Designing a Minibinder for the Flagellar Chaperone FliS

The target is the bacterial flagellar secretion chaperone FliS: MNPRLSDTQSRAQRAYQESRIRGADPQELLAILYEGLLQSVRDGQHALREQRWEDAQLALSKARRIVTYLSNSLREEGGEITKQLRPLYAFCFENIGRASLEQAPGLLDGVIKVVGELSGAWAAIARDGQPSPAHAPDTHSP

The starting binder has 65 residues: MSWEEFYERAKKKFSPEEVDRIFEEAERAMSGEYEEEEGEEAELRRIALLAPLGYLYLVLSRDDQ

Predicted starting complex, target first:
């Protein structure tokens, strides 16, 4: 028996049970966070178009807080993928702020597109991969 | 796209070392096999480990076109 299988089985077994018992798994939290961001941006855009300034500010402030969480979670010394993702979050942060400050709902079109694509990609992973794609697959040893 | 397909395609397009790290970190985050320190910062750190995987999938999905 491979010692690595025994070690992996013990870790995964404990962690998996705690995650499933305590509610939303981290992958579900990310999906909820992206969906919440998308909804907040759309709510803010609609409020701006209807000249409901207080509602727009509340929604877009929430959206920027979510973007801040996502951006702050990226490692500084990350690889090429992190370097590609950071500018997307920066784009969202800047344009959400500018849309609110300038009362310019059109600046949110690009944000909605970017966030929608990220949300969709993650949702596809959750559907295609398996409820727990992190389990050590037998055929994927490097 | 299957999980194995995703992994194999990712390693063809990006550094195998970076891809392995992203997949390993995501697996640990999804399994919940982390520290006893729970809280908002721990949850954000777990989310951070997952976000690069989602972006990688997005990039590879666009290459299908």

The site is mostly helical. The binder's third helix lies across a hydrophobic FliS surface that includes Leu30, Ile81, Leu85 and Trp122, with acidic Glu117 and Asp128 nearby. Every structure and every shift in binding described here comes from computation, not experiment. Each design is compared with the best so far, called the parent sequence.

1. Problem: What does A51Q/Y57R, both in helix 3, do to predicted binding? Solution: The design far outperforms the starting binder in silico and becomes the parent sequence. Ala51 hardly reaches FliS, whereas Gln51 meets its Leu30 and Leu74 and hydrogen-bonds to Ser73, Tyr89 and the Leu70 backbone. Arg57 keeps the old tyrosine's contacts with target Ala121 and Ile125 but not its hydrogen bond to Asp128. Glutamine plausibly satisfies polar groups in a greasy pocket, though the swaps come together and the pose shifts.

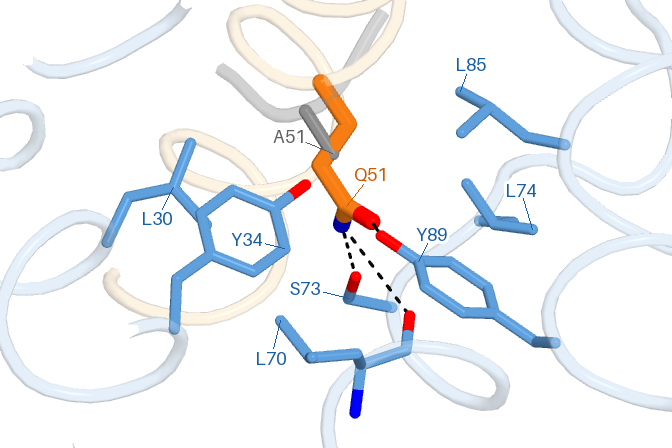
A51Q, old side chain gray and new orange, with target residues including Leu70, Ser73 and Tyr89 in blue. Throughout, dashed lines are the polar contacts of just the one model drawn; a bond that most other predictions lack is treated as absent in the text.

2. Problem: How does E25Q/M30T fare in helix 2? Solution: It underperforms the parent sequence in silico. Neutral Gln25 gives up the glutamate's salt bridge to target Arg75. Thr30 keeps methionine's contact with target Gln27, adds Pro26 and hydrogen-bonds to Gln130. The lost charge pair may outweigh these gains.

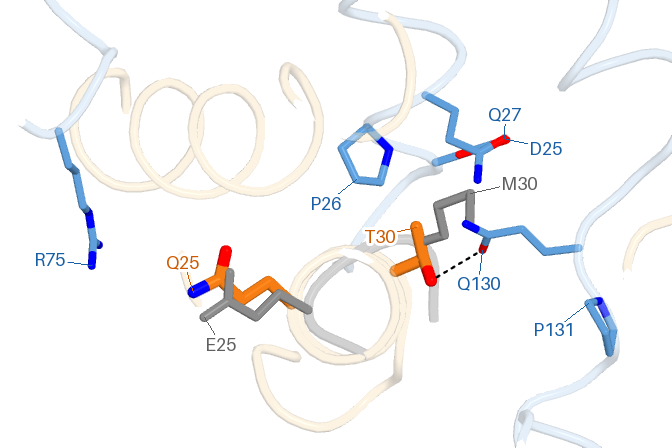
M30T and E25Q, with target Pro26, Gln27, Arg75 and Gln130.

3. Problem: What follows from E27I/L56A, in helices 2 and 3? Solution: The design ties in silico, and the parent sequence stays. Ile27 rests against target Pro131 as the glutamate does, while Ala56 nearly loses leucine's contact with target Ile81. Both positions seem tolerant, unless their effects cancel.

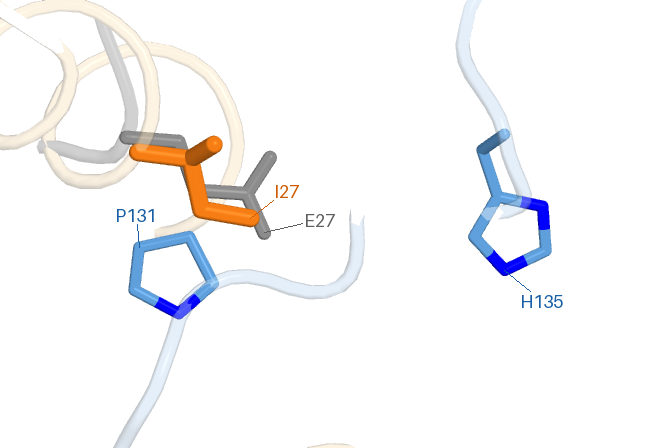
E27I, with target Pro131 and His135.

4. Problem: Do the hydrophobic swaps I22F/E43L, in helices 2 and 3, help? Solution: In silico, the pair underperforms. Ile22 touches target Ile81, but Phe22 finds no lasting partner, and binder Tyr55 also loses Ile81. Leu43 merely retains glutamate's contact with target Leu29. Weaker coverage of Ile81 is a possible cause.

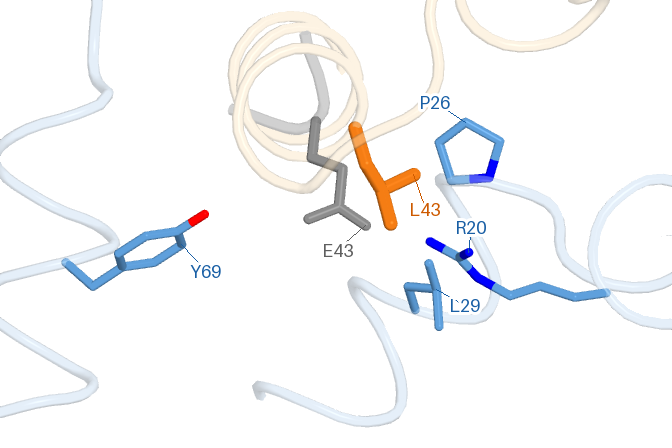
E43L, with target Arg20, Pro26, Leu29 and Tyr69.

5. Problem: What happens with M1H/Q51V, at the N-terminus and in helix 3? Solution: This design badly underperforms in silico, and it cannot be placed reliably on FliS. Met1 only grazes target Asp128, so suspicion falls on position 51. Valine is shorter than glutamine and cannot donate its hydrogen bonds to target Ser73 or Tyr89.

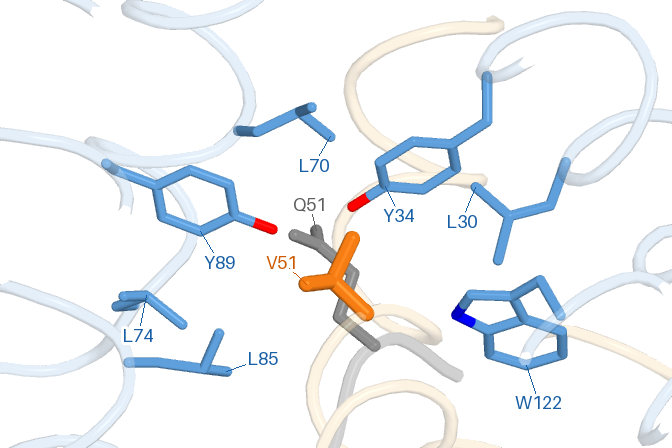
Q51V, with target Leu30, Leu70, Leu74 and Tyr89.

6. Problem: How does F14H/L58E, in the first loop and helix 3, compare? Solution: It underperforms in silico by a wide margin, leaving the binding mode uncertain. In the parent sequence, Phe14 covers target Ile81 and Leu58 lies against target Glu117 and Leu118. Both swaps remove hydrophobic surface, and Glu58 would probably be repelled by Glu117.

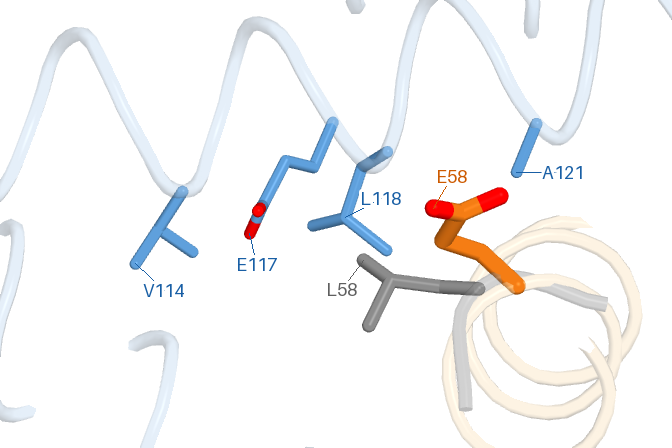
L58E laid onto the earlier design's pose, with target Val114, Glu117, Leu118 and Ala121.

7. Problem: What do two tyrosines in helix 3, L44Y/P52Y, bring? Solution: The design strongly outperforms in silico, and both swaps are carried forward. Tyr44 keeps leucine's contacts with target Tyr69 and Ser73 and adds Arg75. Where Pro52 meets only target Ile81, Tyr52 also reaches Leu74 and Gly78 and hydrogen-bonds to Thr82 and the Arg75 backbone. A ring tipped with a hydroxyl seems to suit this partly polar loop, and removing proline may steady the helix, but neither swap is tested alone.

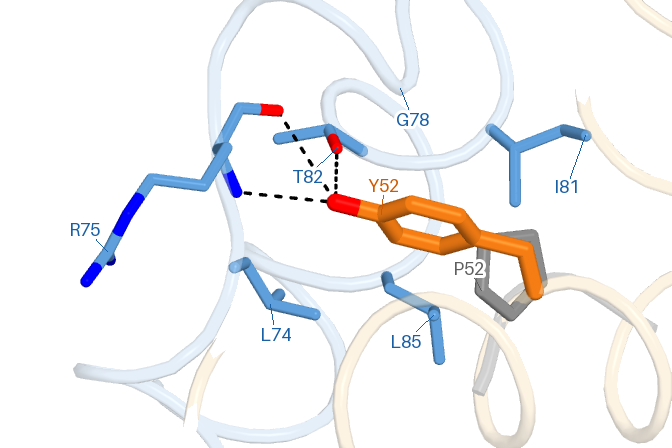
P52Y, with target Leu74, Arg75, Gly78, Ile81 and Thr82.

8. Problem: What is the effect of F6L/E27V, in helices 1 and 2? Solution: The result underperforms heavily in silico. Leu6 almost loses the phenylalanine's contact with target Ile125, and Val27 no longer holds against target Pro131. Since isoleucine at 27 is tolerated in design 3, the missing ring may matter more, though these small contact changes hardly explain so large a drop.

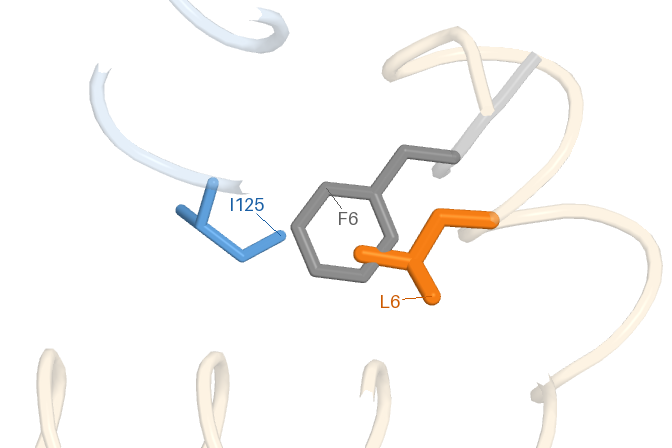
F6L, with target Ile125.

9. Problem: How does E35K/Q51F, in the second loop and helix 3, perform? Solution: It severely underperforms in silico, with no dependable placement on the target. Glu35 has no steady FliS partner to lose. Phe51, however, cannot make glutamine's hydrogen bonds to target Ser73 and Tyr89, and its ring may crowd the pocket.

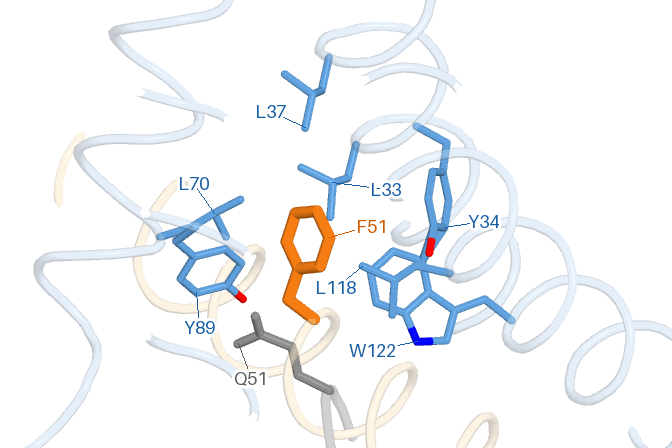
Q51F, with target Leu33, Tyr34, Leu70, Tyr89 and Trp122.

10. Problem: What comes of M30Y/R45A, in helices 2 and 3? Solution: The design underperforms in silico. Tyr30 spreads from target Gln27 to Gln130 and Pro131, but the backbone hydrogen bond from Met30 to Gln27 disappears. Position 45 scarcely meets FliS as either arginine or alanine. The contacts offer no clear explanation.

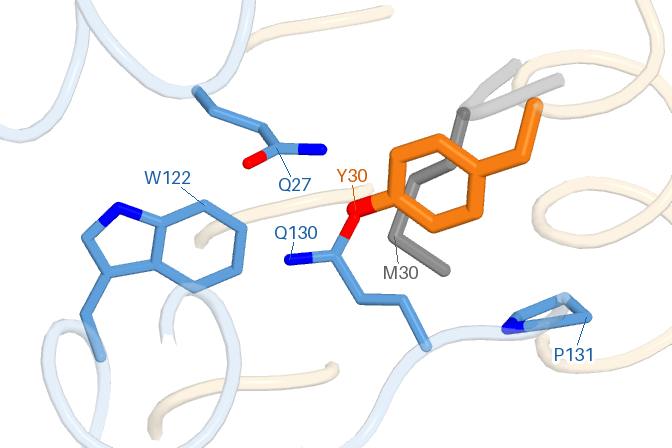
M30Y, with target Gln27, Trp122, Gln130 and Pro131.

11. Problem: Where does Y44H/G54Y, both in helix 3, leave the binder? Solution: It greatly underperforms in silico. His44 loses tyrosine's contact with target Arg75. Gly54 only skims FliS, whereas Tyr54 presses into its Leu30, Tyr34, Trp122 and Ile125 and hydrogen-bonds to Trp122. Binder Leu50 meanwhile loses Trp122, suggesting that the new ring displaces existing packing.

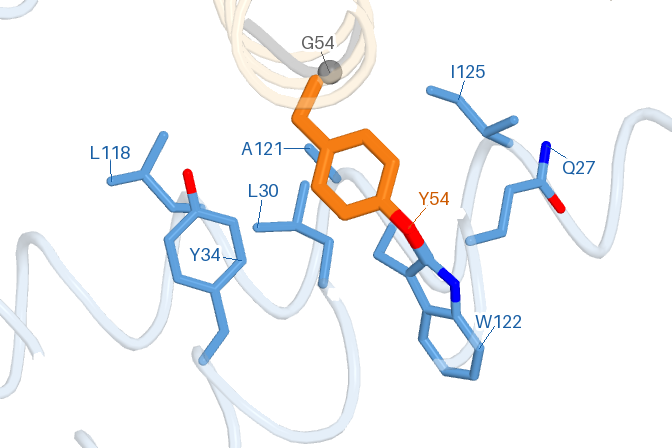
G54Y, with target Leu30, Tyr34, Trp122 and Ile125.

12. Problem: What does G54A/R62K do in helix 3? Solution: It outperforms in silico and is the new parent sequence. Ala54 settles against target Trp122, which glycine only brushes, and binder Leu53 gains that contact too. Lys62 preserves arginine's salt bridge to target Glu117. The methyl group probably fills a small gap and favors the helix, although the lysine may contribute.

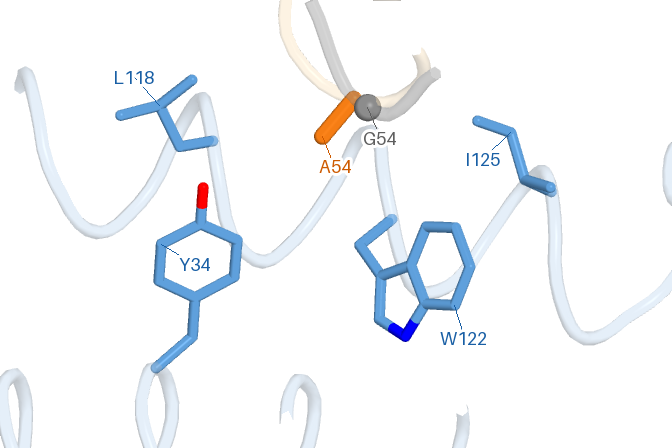
G54A, with target Tyr34, Leu118, Trp122 and Ile125.

13. Problem: What if two arginines in helix 3 turn aromatic, as R46F/R57Y? Solution: In silico, this underperforms the parent sequence. Phe46 touches target Pro26 just as arginine does. Tyr57 keeps target Ala121, Ala124 and Ile125 but forfeits the salt bridge that Arg57 now makes with Asp128. A positive charge there appears useful, consistent with design 1.

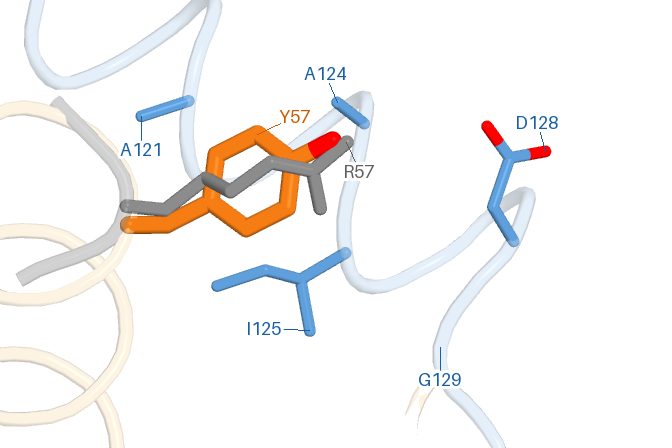
R57Y, with target Ala121, Ala124, Ile125 and Asp128.

14. Problem: How does F6M/A48L, in helices 1 and 3, turn out? Solution: The pair underperforms in silico. Met6 retains phenylalanine's contact with target Ile125. Ala48 sits just shy of FliS, while Leu48 reaches its Leu74 and Glu76. Binder Gln51 and Tyr52 both lose Leu74, so the leucine may be intruding on its neighbors.

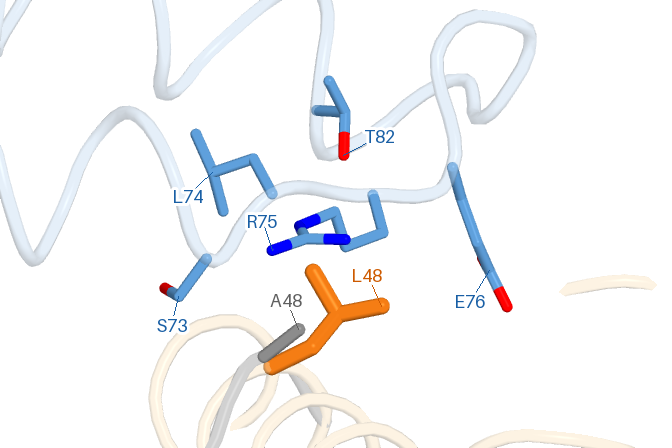
A48L, with target Ser73, Leu74, Arg75 and Glu76.

15. Problem: What results from I47L/L53R in helix 3? Solution: The design underperforms sharply in silico. Leu47 keeps isoleucine's contact with target Leu29 and trades Pro26 for Leu30, Leu33, Tyr69 and Ser73. Arg53 hydrogen-bonds to target Gln130 but abandons leucine's contact with Trp122. Losing hydrophobic cover on that tryptophan is a plausible cost, though either swap could be responsible.

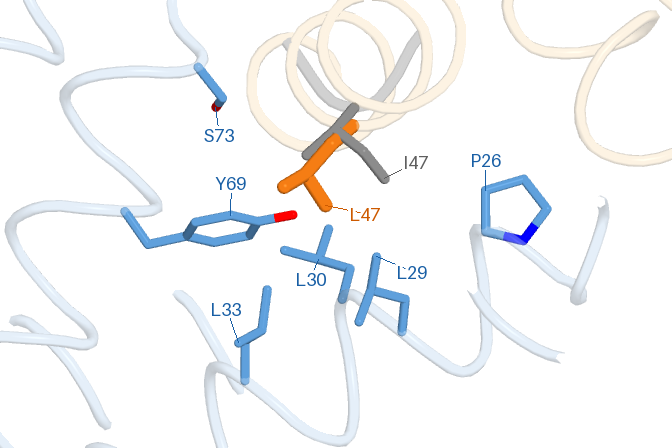
I47L, with target Pro26, Leu29, Leu30, Leu33, Tyr69 and Ser73.

16. Problem: What about Y44D/Q51A, also in helix 3? Solution: In silico it underperforms drastically, and no trustworthy complex emerges. Asp44 lacks the ring that lies on target Ser73 and Arg75, and Ala51 cannot make glutamine's hydrogen bonds. The starting binder does dock with Ala51, so that swap alone may not account for the collapse.

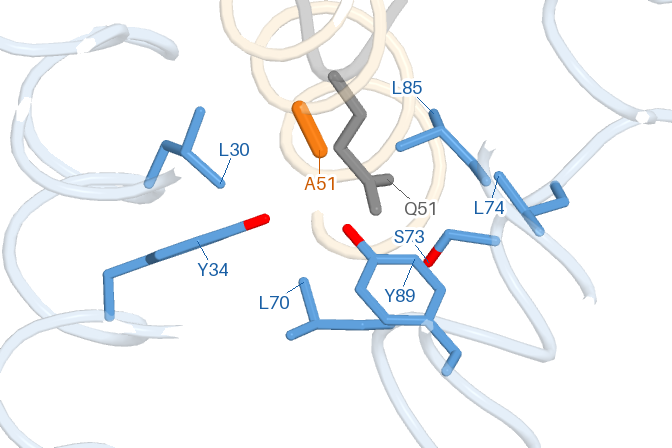
Q51A, with target Leu30, Leu70, Ser73, Leu74 and Tyr89.

17. Problem: How does A48G/K62F in helix 3 measure up? Solution: It underperforms in silico. Gly48, like alanine, only grazes target Ser73 and Leu74. Phe62 makes little contact with target Glu117 and cannot replace lysine's salt bridge. That loss is a likely cause, and glycine may also loosen the helix.

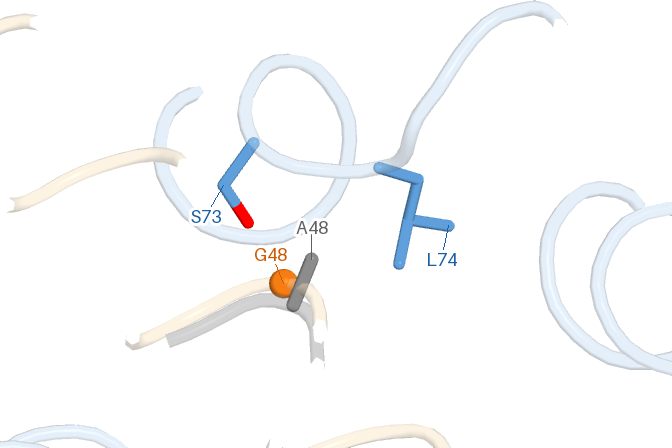
A48G, with target Ser73 and Leu74.

18. Problem: What do the helix 3 swaps A48E/A54W produce? Solution: The design underperforms by a large margin in silico. Unlike alanine, Glu48 hydrogen-bonds to the backbone of target Arg75 and Glu76, but it sits near Glu76's like charge. Trp54 extends beyond target Trp122 to Leu30, Ala31, Tyr34 and Ile125. The pose shifts, binder Leu50 loses Trp122, and Tyr52 loses its hydrogen bond to target Arg75. As in design 11, bulk at 54 seems to disturb the fit.

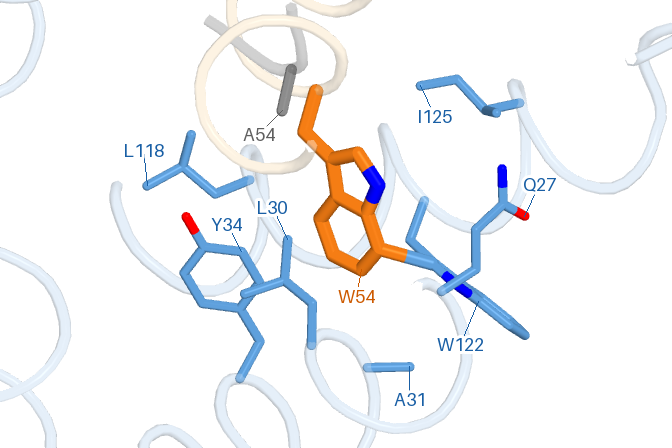
A54W, with target Leu30, Ala31, Tyr34, Trp122 and Ile125.

The best overall is design 12, which carries L44Y/A51Q/P52Y/G54A/Y57R/R62K. It far outperforms the starting binder in silico, and its interface is predicted with confidence.

Its sequence is: MSWEEFYERAKKKFSPEEVDRIFEEAERAMSGEYEEEEGEEAEYRRIALLQYLAYLRLVLSKDDQ

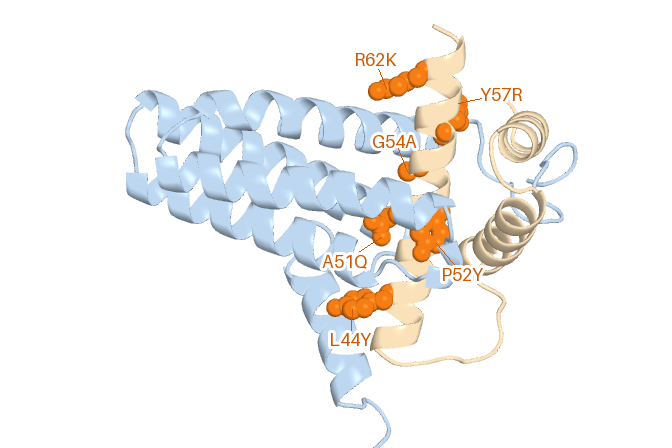
The final complex, with FliS pale blue, the binder pale orange and side chains that differ from the start as orange spheres.

What does FliS want from a binder? Because the swaps come in pairs, each preference is an inference, but the predictions favor an interface carried by helix 3. They favor glutamine at binder position 51, hydrogen-bonding to target Ser73, Tyr89 and the Leu70 backbone, and tyrosines at 44 and 52, lying around target Arg75. Small alanines suit 48 and 54, the latter against target Trp122. Positive side chains at 57 and 62 pair with target Asp128 and Glu117. Hydrophobic support comes from binder Ile47, Leu50, Leu53, Tyr55 and Leu58, with Phe6 and Phe14 covering target Ile125 and Ile81.

The predictions disfavor nonpolar replacements for Gln51, bulk at 48 or 54, charge in place of Leu53 or Leu58, and giving up salt bridges. A side chain that touches more of FliS tends to be a poor bargain in these models when it pushes its neighbors off the target.